A surface made largely of alanine, valine and leucine, with a few aromatic rings and polar groups among them, offers a binder little to grip except its shape. The problem is to cover it closely with side chains while keeping the binder folded. This site belongs to a bacterial transmembrane protein, and the binder is a 90-residue helical miniprotein.

Target: MAILVDVRAAREIQDGEAGCRWERPLALGQGAFYAATGAWPLVHMPSFVAVTGPKLEPWLVRTVGVLIGAIGGTLLSAGARRRITPEVRWLALASAAGIAAVELWYAGRRRRIAPVYLLDGAGELALAAAWAALGAGRRLRGGVGTVAGGRGRHGREEDAR

Starting binder: SEEKSIRLPLVAFAMQMALALAIVAIALSDDDDDDDSEEIRELLEGALEFFEETAESIEQSSGLSPEEKRIFTEFNEFMMRFVRRALRRI

Computed backbone of the complex, before any changes:
């Protein structure tokens, strides 16, 4: 095993993630879902159209698929490598909330796109809510004792001595 | 038509969930020095089994048109090839 500095650094990283242990499965799940759904029109457009309705601009559908897949790949990598940064959390929440808003607006209110987008919109909204709840939990735990000098309920004070 | 429309999105959603699980398994397989490779293989085998069962369900469905059966059989074959390829690399 490496020197005490290495053990302490690894423990501090693990302690931070222990307060947010659900972030990794959430990032992996959202990332895999985005990779799967983003790749769908790229790999097999006919089935995508059969489910989601006719597309006037297939090149744009493929472009969106590439971008969704890139977001998915980022979330998968962050989850797999156990490196979920604030930027990754923002990306996960923003993409889920943004997609939910668009899909619920155009499938729900405007009825301009297939109803299956309501299913995805609900799922995306659940993902956004999950990230928001995890963020609220971090703020409550961190507010008592920050990692920089304080400890929350996790007893980091013994480590700082 | 609406009944087929509703059922088809649910089948497609289930296929996407199975693919997502396979993708998670692949992403985690890059942790080479642990002993979870049997668990990863089991996840991929489960996903393949799901797609094999789905192929039968598509063919036997009374609610899908012949064109819908052709389209989704073809898509399901892509999924099975993807998972089989992943299993060979583990």
């Amino acid at each position: 095993m490496a020197i005490l500095v290495d053990v302490r650094a690894a423990r501090e990283i693990q302690d931070g993630e222990a307060g947010c242990r659900w972030e990794r499965p959430l990032a992996l799940g959202q990332g895999a879902f985005y990779a799967a759904t983003g790749a769908w029109p790229l790999v097999h457009m006919p089935s995508f159209v059969a489910v989601t309705g006719p597309k006037l601009e297939p090149w744009l559908v493929r472009t969106v698929g590439v971008l969704i897949g890139a977001i998915g790949g980022t979330l998968l990598s962050a989850g797999a490598r156990r490196r979920i940064t604030p930027e990754v959390r923002w990306l996960a929440l923003a993409s889920a909330a943004g997609i939910a808003a668009v899909e619920l607006w155009y499938a729900g209110r405007r009825r301009r796109i297939a109803p299956v987008y309501l299913l995805d919109g609900a799922g995306e909204l659940a993902l956004a809510a999950a990230w928001a709840a995890l963020g609220a939990g971090r703020r409550l735990r961190g507010g008592v004792g920050t990692v920089a000098g304080g400890r929350g309920r996790h007893g980091r004070e013994e480590d700082a001595r | 038509s609406e009944e087929k429309s509703i059922r088809l999105p649910l089948v497609a959603f289930a296929m996407q969930m199975a693919l997502a699980l396979a993708i998670v398994a692949i992403a985690l397989s890059d942790d080479d020095d642990d002993d979870d490779s049997e668990e990863i293989r089991e996840l991929l085998e489960g996903a393949l089994e799901f797609f094999e069962e789905t192929a039968e369900s598509i063919e036997q469905s009374s609610g899908l048109s012949p064109e819908e059966k052709r389209i989704f059989t073809e898509f399901n074959e892509f999924m099975m090839r993807f998972v089989r390829r992943a299993l060979r690399r583990i």

Every structure and effect described here comes from a model's prediction of the interface, and none is measured. Each design is built on the incumbent, the best binder so far, and compared with it.

The first design makes Ile71Phe in the binder's third helix, where isoleucine rests on the target's Pro46 and Ser47. Predicted affinity falls sharply. The model finds no reliable placement for the binder, so it is only an inference that the ring fits this spot poorly.

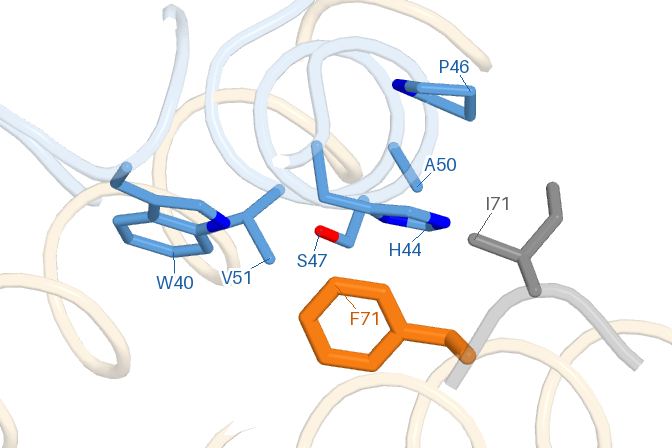
Ile71Phe is overlaid on the earlier pose near Pro46 and Ser47, with the old side chain gray, the new one orange and target residues blue. Only one of the repeated predictions is pictured each time, with dashes for its possible hydrogen bonds; a bond that most other predictions lack is treated as absent in the text.

Ile71Pro replaces the same contact with the target's Pro46 and Ser47. The predicted effect is strongly negative, again without a dependable pose. Proline lacks the amide hydrogen a helix needs, and both results suggest that isoleucine's branched shape matters here.

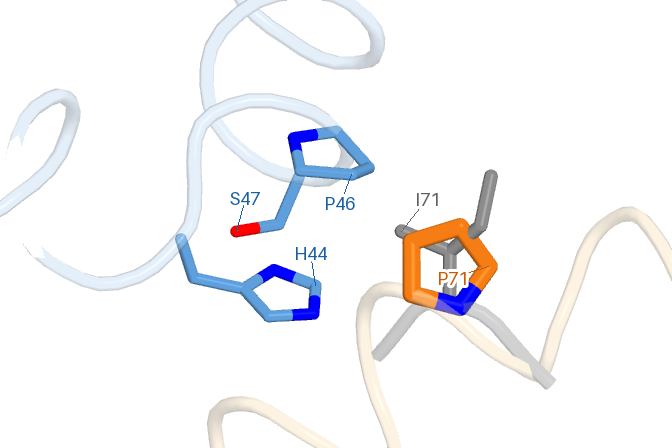
Ile71Pro is shown beside target His44, Pro46 and Ser47.

Pro9Arg, in the first helix, replaces a residue touching the target's Val51 and Val116. Computed binding goes far down. Arginine finds no stable partner and the binder shifts, so that its Gln16 loses target Thr37 and its Val24 loses target Leu28. A long, charged side chain probably suits this nonpolar patch badly.

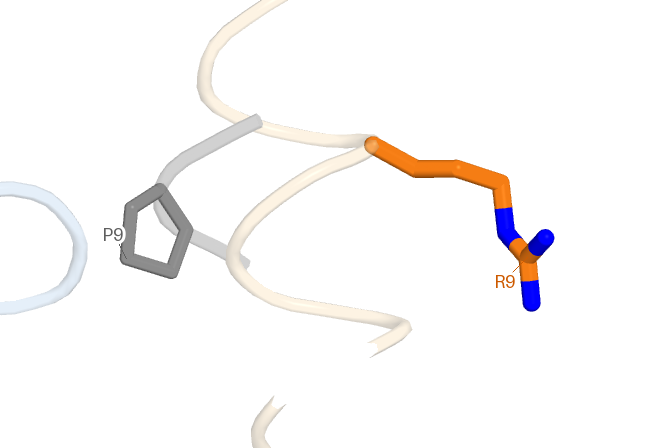
Pro9Arg is shown with the old binder overlaid on the new pose and no target residue near enough to draw.

Phe75Pro removes a third-helix ring that lies against the target's Trp40, His44 and Ser47. It is predicted to destabilize the complex greatly. Proline reaches only His44, and binder Leu8, Ile23 and Phe78 also lose contacts, plausibly because the helix is distorted.

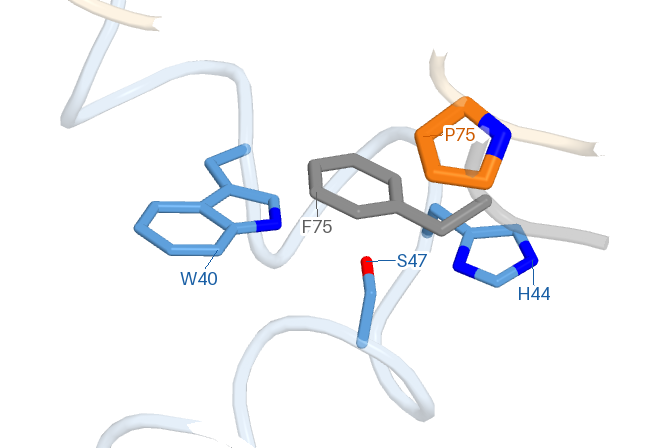
Phe75Pro is shown with target Trp40, His44 and Ser47.

Phe75Leu exchanges that same ring over the target's Trp40, His44 and Ser47 for an aliphatic group. Predicted affinity rises clearly, and this design becomes the incumbent. Leucine keeps those partners, although binder Gln16 loses its hydrogen bond to the backbone of target Thr37 and binder Phe78 leaves His44. The contacts do not explain the gain, but a smaller, helix-friendly side chain may settle more comfortably.

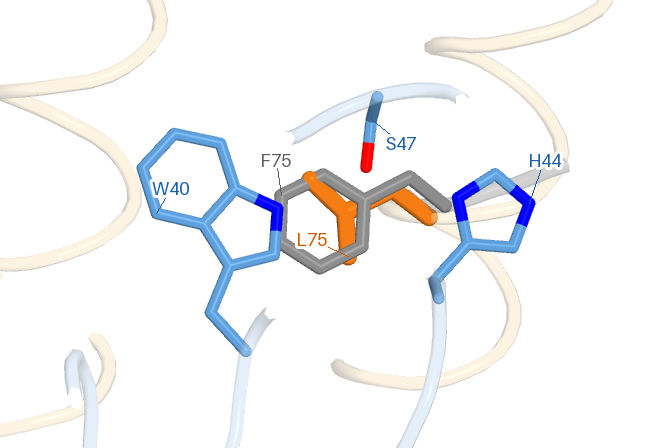
Phe75Leu is shown against target Trp40, His44 and Ser47.

The next design combines Gln16Met, Leu19Phe and Glu74Ala. Gln16 touches the target's Ala36, Thr37 and Trp40, Leu19 touches Ala36, and Glu74 hydrogen-bonds to His44. The combination is predicted to be strongly deleterious, and no trustworthy pose emerges. Lost polar groups or added bulk could be responsible.

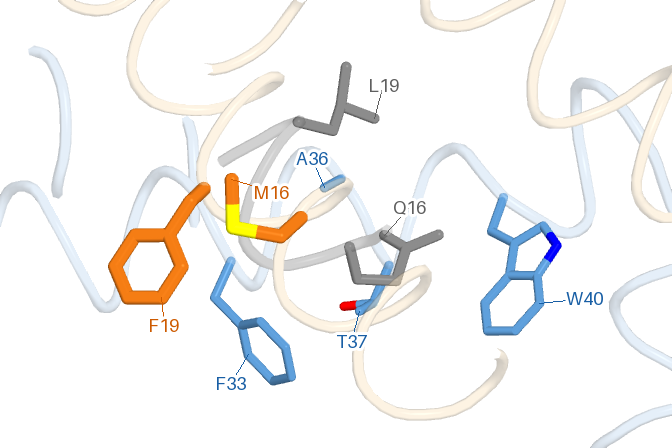
Gln16Met and Leu19Phe are overlaid on the earlier pose near target Phe33, Ala36, Thr37 and Trp40.

Ile23Phe enlarges a first-helix residue that meets the target's Ala32, Ala36 and Leu76. Computed binding goes down steeply. The ring keeps the alanines and adds Ala35, but Leu76 passes to binder Ala27. Even with the Gln16 hydrogen bond restored, this shallow surface seems to fit isoleucine better.

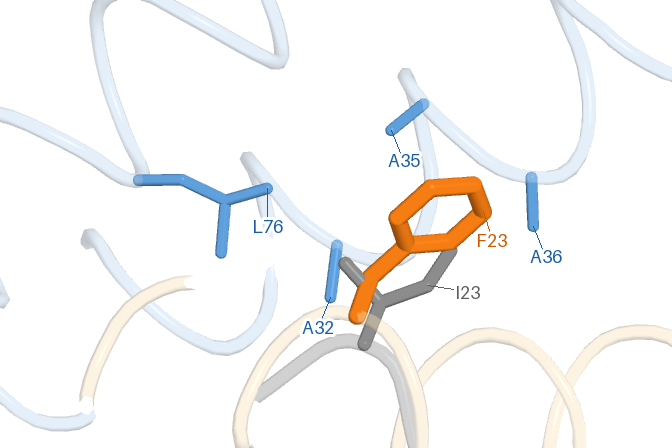
Ile23Phe is shown with target Ala32, Ala35, Ala36 and Leu76.

Phe13Tyr, Ala20Ser and Phe78Ile come together. In the incumbent, Phe13 only grazes the target's Phe33, Ala20 sits on Ala32, and Phe78 lies on Val43. The set is predicted to stabilize the complex plainly, and all three replacements join Leu75 in the new incumbent. Tyr13 packs against Phe33 and Leu119, Ser20 stays on Ala32, and Ile78 meets His44. Fuller packing at position 13 may help, but no replacement can be credited separately.

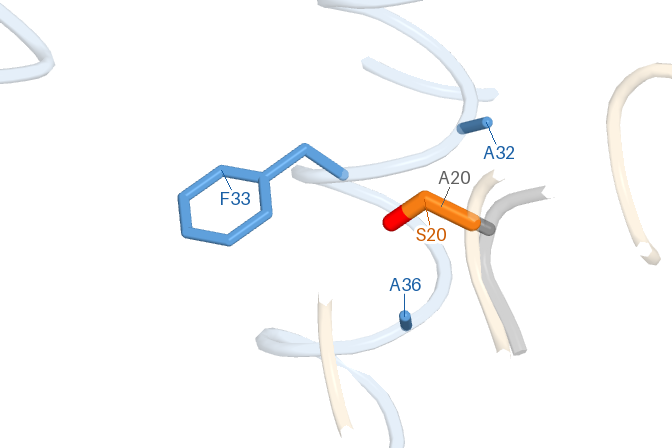
Ala20Ser is shown near target Ala32, Phe33 and Ala36.

Ala12Gly removes a first-helix methyl group that touches the target's Trp40 and Val51. Predicted affinity falls a long way, and the binder can no longer be placed with confidence. Glycine probably leaves a gap and also loosens the helix.

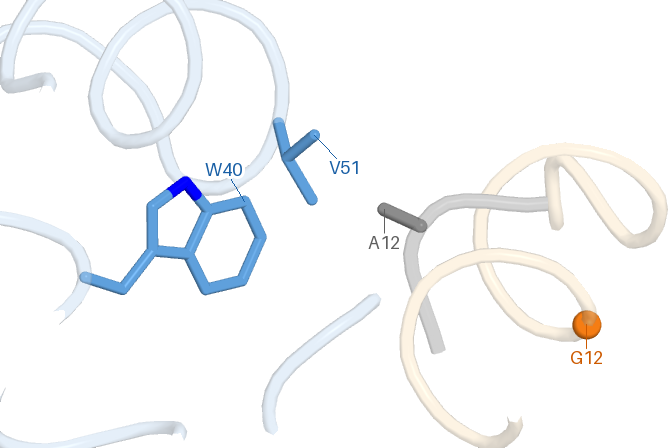
Ala12Gly is overlaid on the earlier pose beside target Trp40 and Val51.

Pro9Val, Tyr13His and Ile78His alter the residues on the target's Val116, on Phe33 and Leu119, and on His44, respectively. The predicted effect is heavily negative. Val9 keeps Val116 and His78 touches Val43 and His44, but His13 retains only Leu119. Binder Met17 also loses Phe33, and Gln16 loses Ala36 and Thr37, suggesting that the first helix sits less snugly.

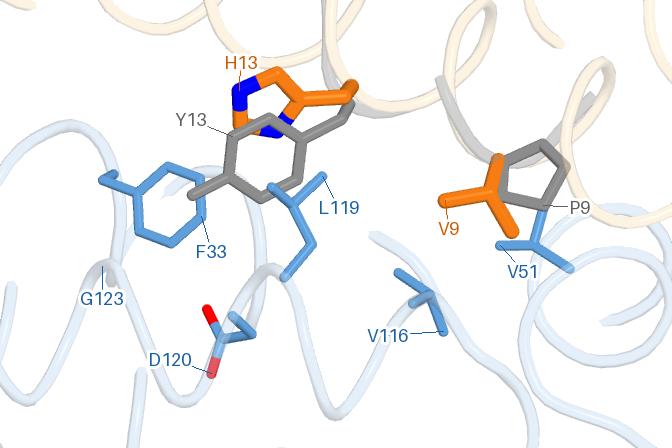
Pro9Val and Tyr13His are shown near target Phe33, Val51, Val116 and Leu119.

Another design joins Gln16Pro, Ile23Phe and Glu68Arg. Gln16 covers the target's Ala36, Thr37 and Trp40, Ile23 covers Ala32, Ala36 and Leu76, and Glu68 has no lasting partner. Computed binding goes down markedly. Pro16 touches only Phe33, Phe23 lies on Ala35 and Ala36, and Arg68 brushes Ala50, while binder Pro9, Ala12 and Tyr13 lose contacts. Ile23Phe has already fared badly alone and may contribute.

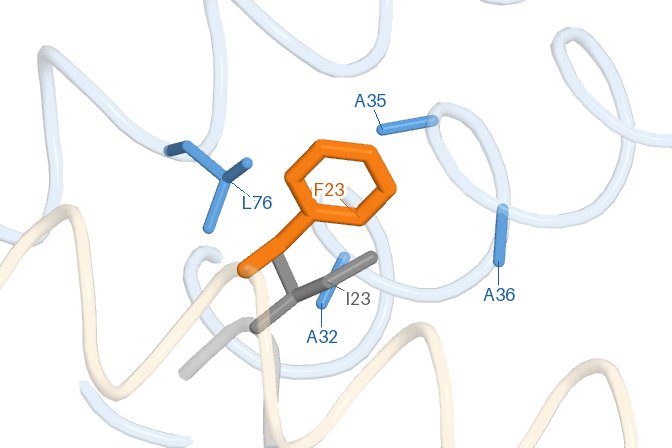
Ile23Phe is shown among target Ala32, Ala35, Ala36 and Leu76.

Gln16Pro by itself replaces the glutamine spanning the target's Ala36, Thr37 and Trp40. It is predicted to be severely deleterious. Proline touches Phe33 and Trp40, and binder Tyr13 gains hydrogen bonds to target Asp120, but Pro9 leaves Val116 and Ala12 leaves Trp40. A mid-helix proline likely disturbs more packing than those bonds can repay.

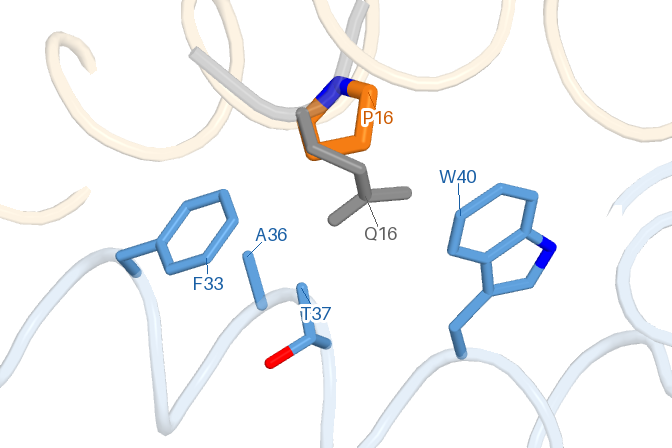
Gln16Pro is shown with target Phe33, Ala36, Thr37 and Trp40.

Ser20Leu, Phe72Trp and Leu75Val follow as a set. Ser20 touches the target's Ala32, Phe72 covers Ser47, Ala50 and Val51, and Leu75 meets Trp40, His44 and Ser47. Predicted affinity falls drastically, with no credible pose. Crowding at 20 or 72 and a shorter reach at 75 are all possible causes.

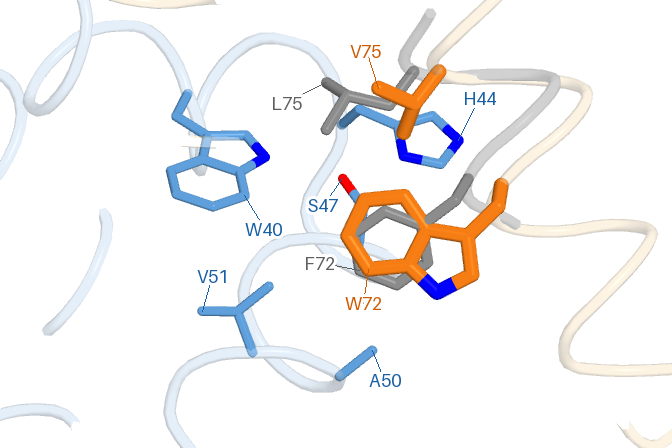
Phe72Trp and Leu75Val are shown near target Trp40, His44, Ser47, Ala50 and Val51.

Met17Phe changes a first-helix residue that rests on the target's Phe33. The replacement is predicted to be about neutral, and the incumbent stays. The new ring makes no consistent contact, while binder Tyr13 hydrogen-bonds to target Asp120. Either these changes offset each other or the methionine contact matters little.

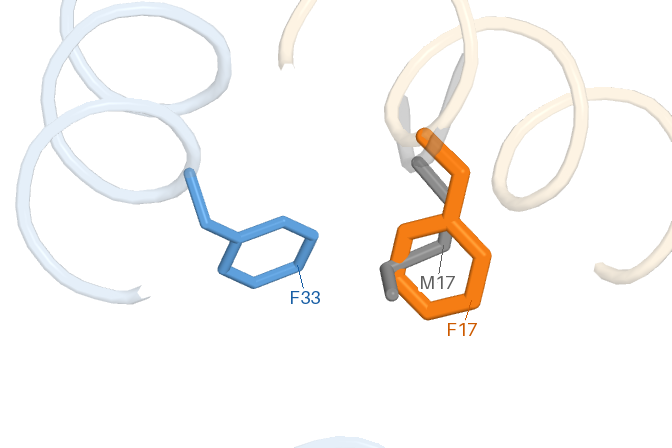
Met17Phe is shown beside target Phe33.

Ser20Trp, Asp31Gln and Glu74Lys replace a contact with the target's Ala32, a salt bridge from a binder loop to Arg82, and the hydrogen bond to His44. Together they are predicted to destabilize the complex severely, and the placement becomes uncertain. Tryptophan may not fit, and the loss of the acidic partners could also be costly.

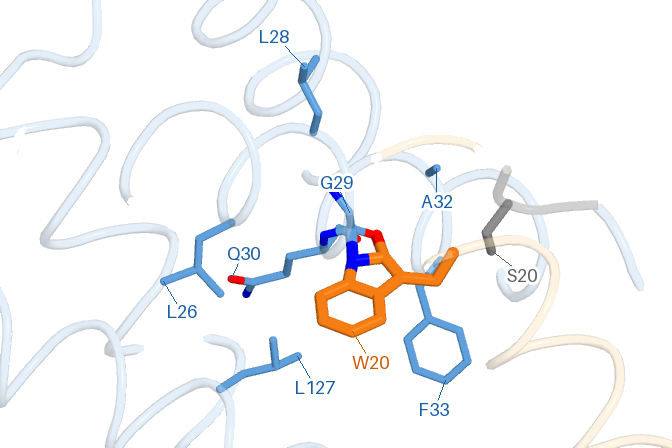
Ser20Trp is shown near target Leu28, Ala32 and Phe33.

Tyr13Ile, Ile71Lys and Glu74Phe change the residues on the target's Phe33 and Leu119, on Pro46 and Ser47, and on His44, respectively. Computed binding goes far down, leaving no reliable pose. The result agrees with the earlier sensitivity of position 71, though any of the replacements could contribute.

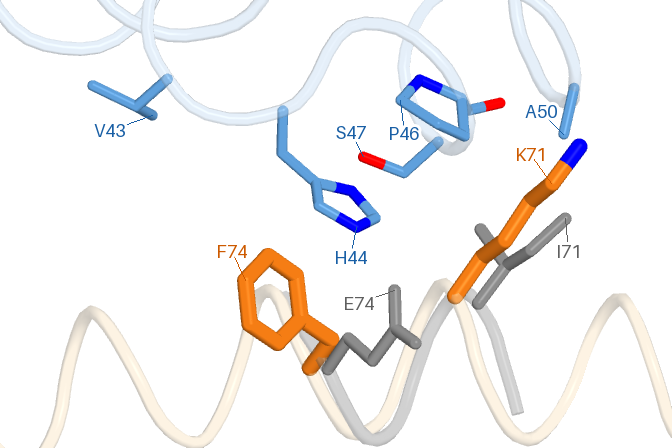
Ile71Lys and Glu74Phe are overlaid on the earlier pose near target His44, Pro46 and Ser47.

Met15Phe alters a first-helix residue with no steady hold on the target. The predicted effect is large and negative. Phenylalanine finds no partner either, yet binder Gln16 loses target Thr37 and the bridge from binder Asp31 to target Arg82 disappears. The cause is probably indirect, perhaps a change in the binder's own packing.

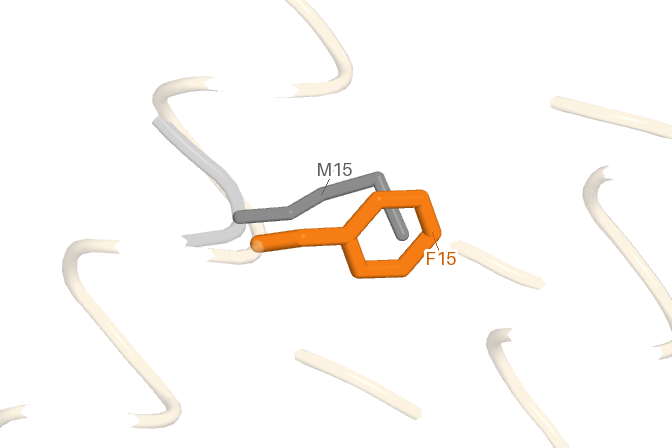
Met15Phe is shown with no target residue close enough to draw.

The best design overall carries Phe13Tyr, Ala20Ser, Phe75Leu and Phe78Ile. Its predicted affinity is far above that of the starting binder, and its interface is modelled with confidence.

Final binder: SEEKSIRLPLVAYAMQMALSLAIVAIALSDDDDDDDSEEIRELLEGALEFFEETAESIEQSSGLSPEEKRIFTELNEIMMRFVRRALRRI

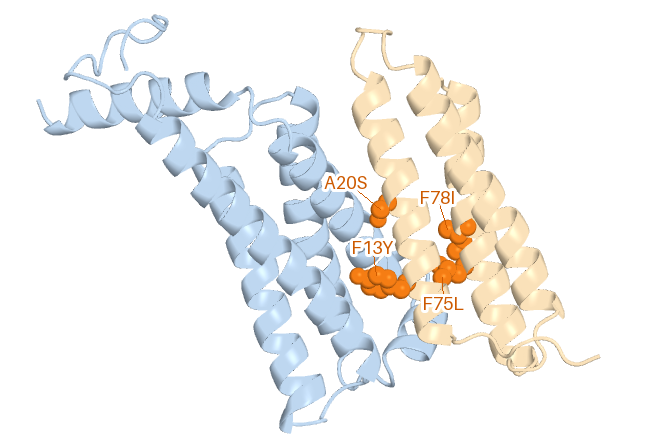
The final complex has the target in pale blue, the binder in pale orange and the side chains that differ from the start as orange spheres.

For this target, the predictions favor two intact helices with closely fitting, mostly nonpolar side chains. On the binder's first helix they favor Pro9 at target Val116, the small Ala12 at Trp40 and Val51, Gln16 across Ala36, Thr37 and Trp40, and the branched Ile23 at Ala32, Ala36 and Leu76. On the third helix they favor Ile71 at Pro46 and Ser47, and leucine over phenylalanine at 75, against Trp40, His44 and Ser47.

Tyr13, Ser20 and Ile78 are supported as a group. Phe72 and the acidic contacts, Glu74 with target His44 and Asp31 with target Arg82, seem worth keeping, although none is tested alone. Position 17 tolerates phenylalanine. The predictions argue against proline at 16, 71 or 75, glycine at 12, arginine at 9, and phenylalanine at 15, 23 or 71.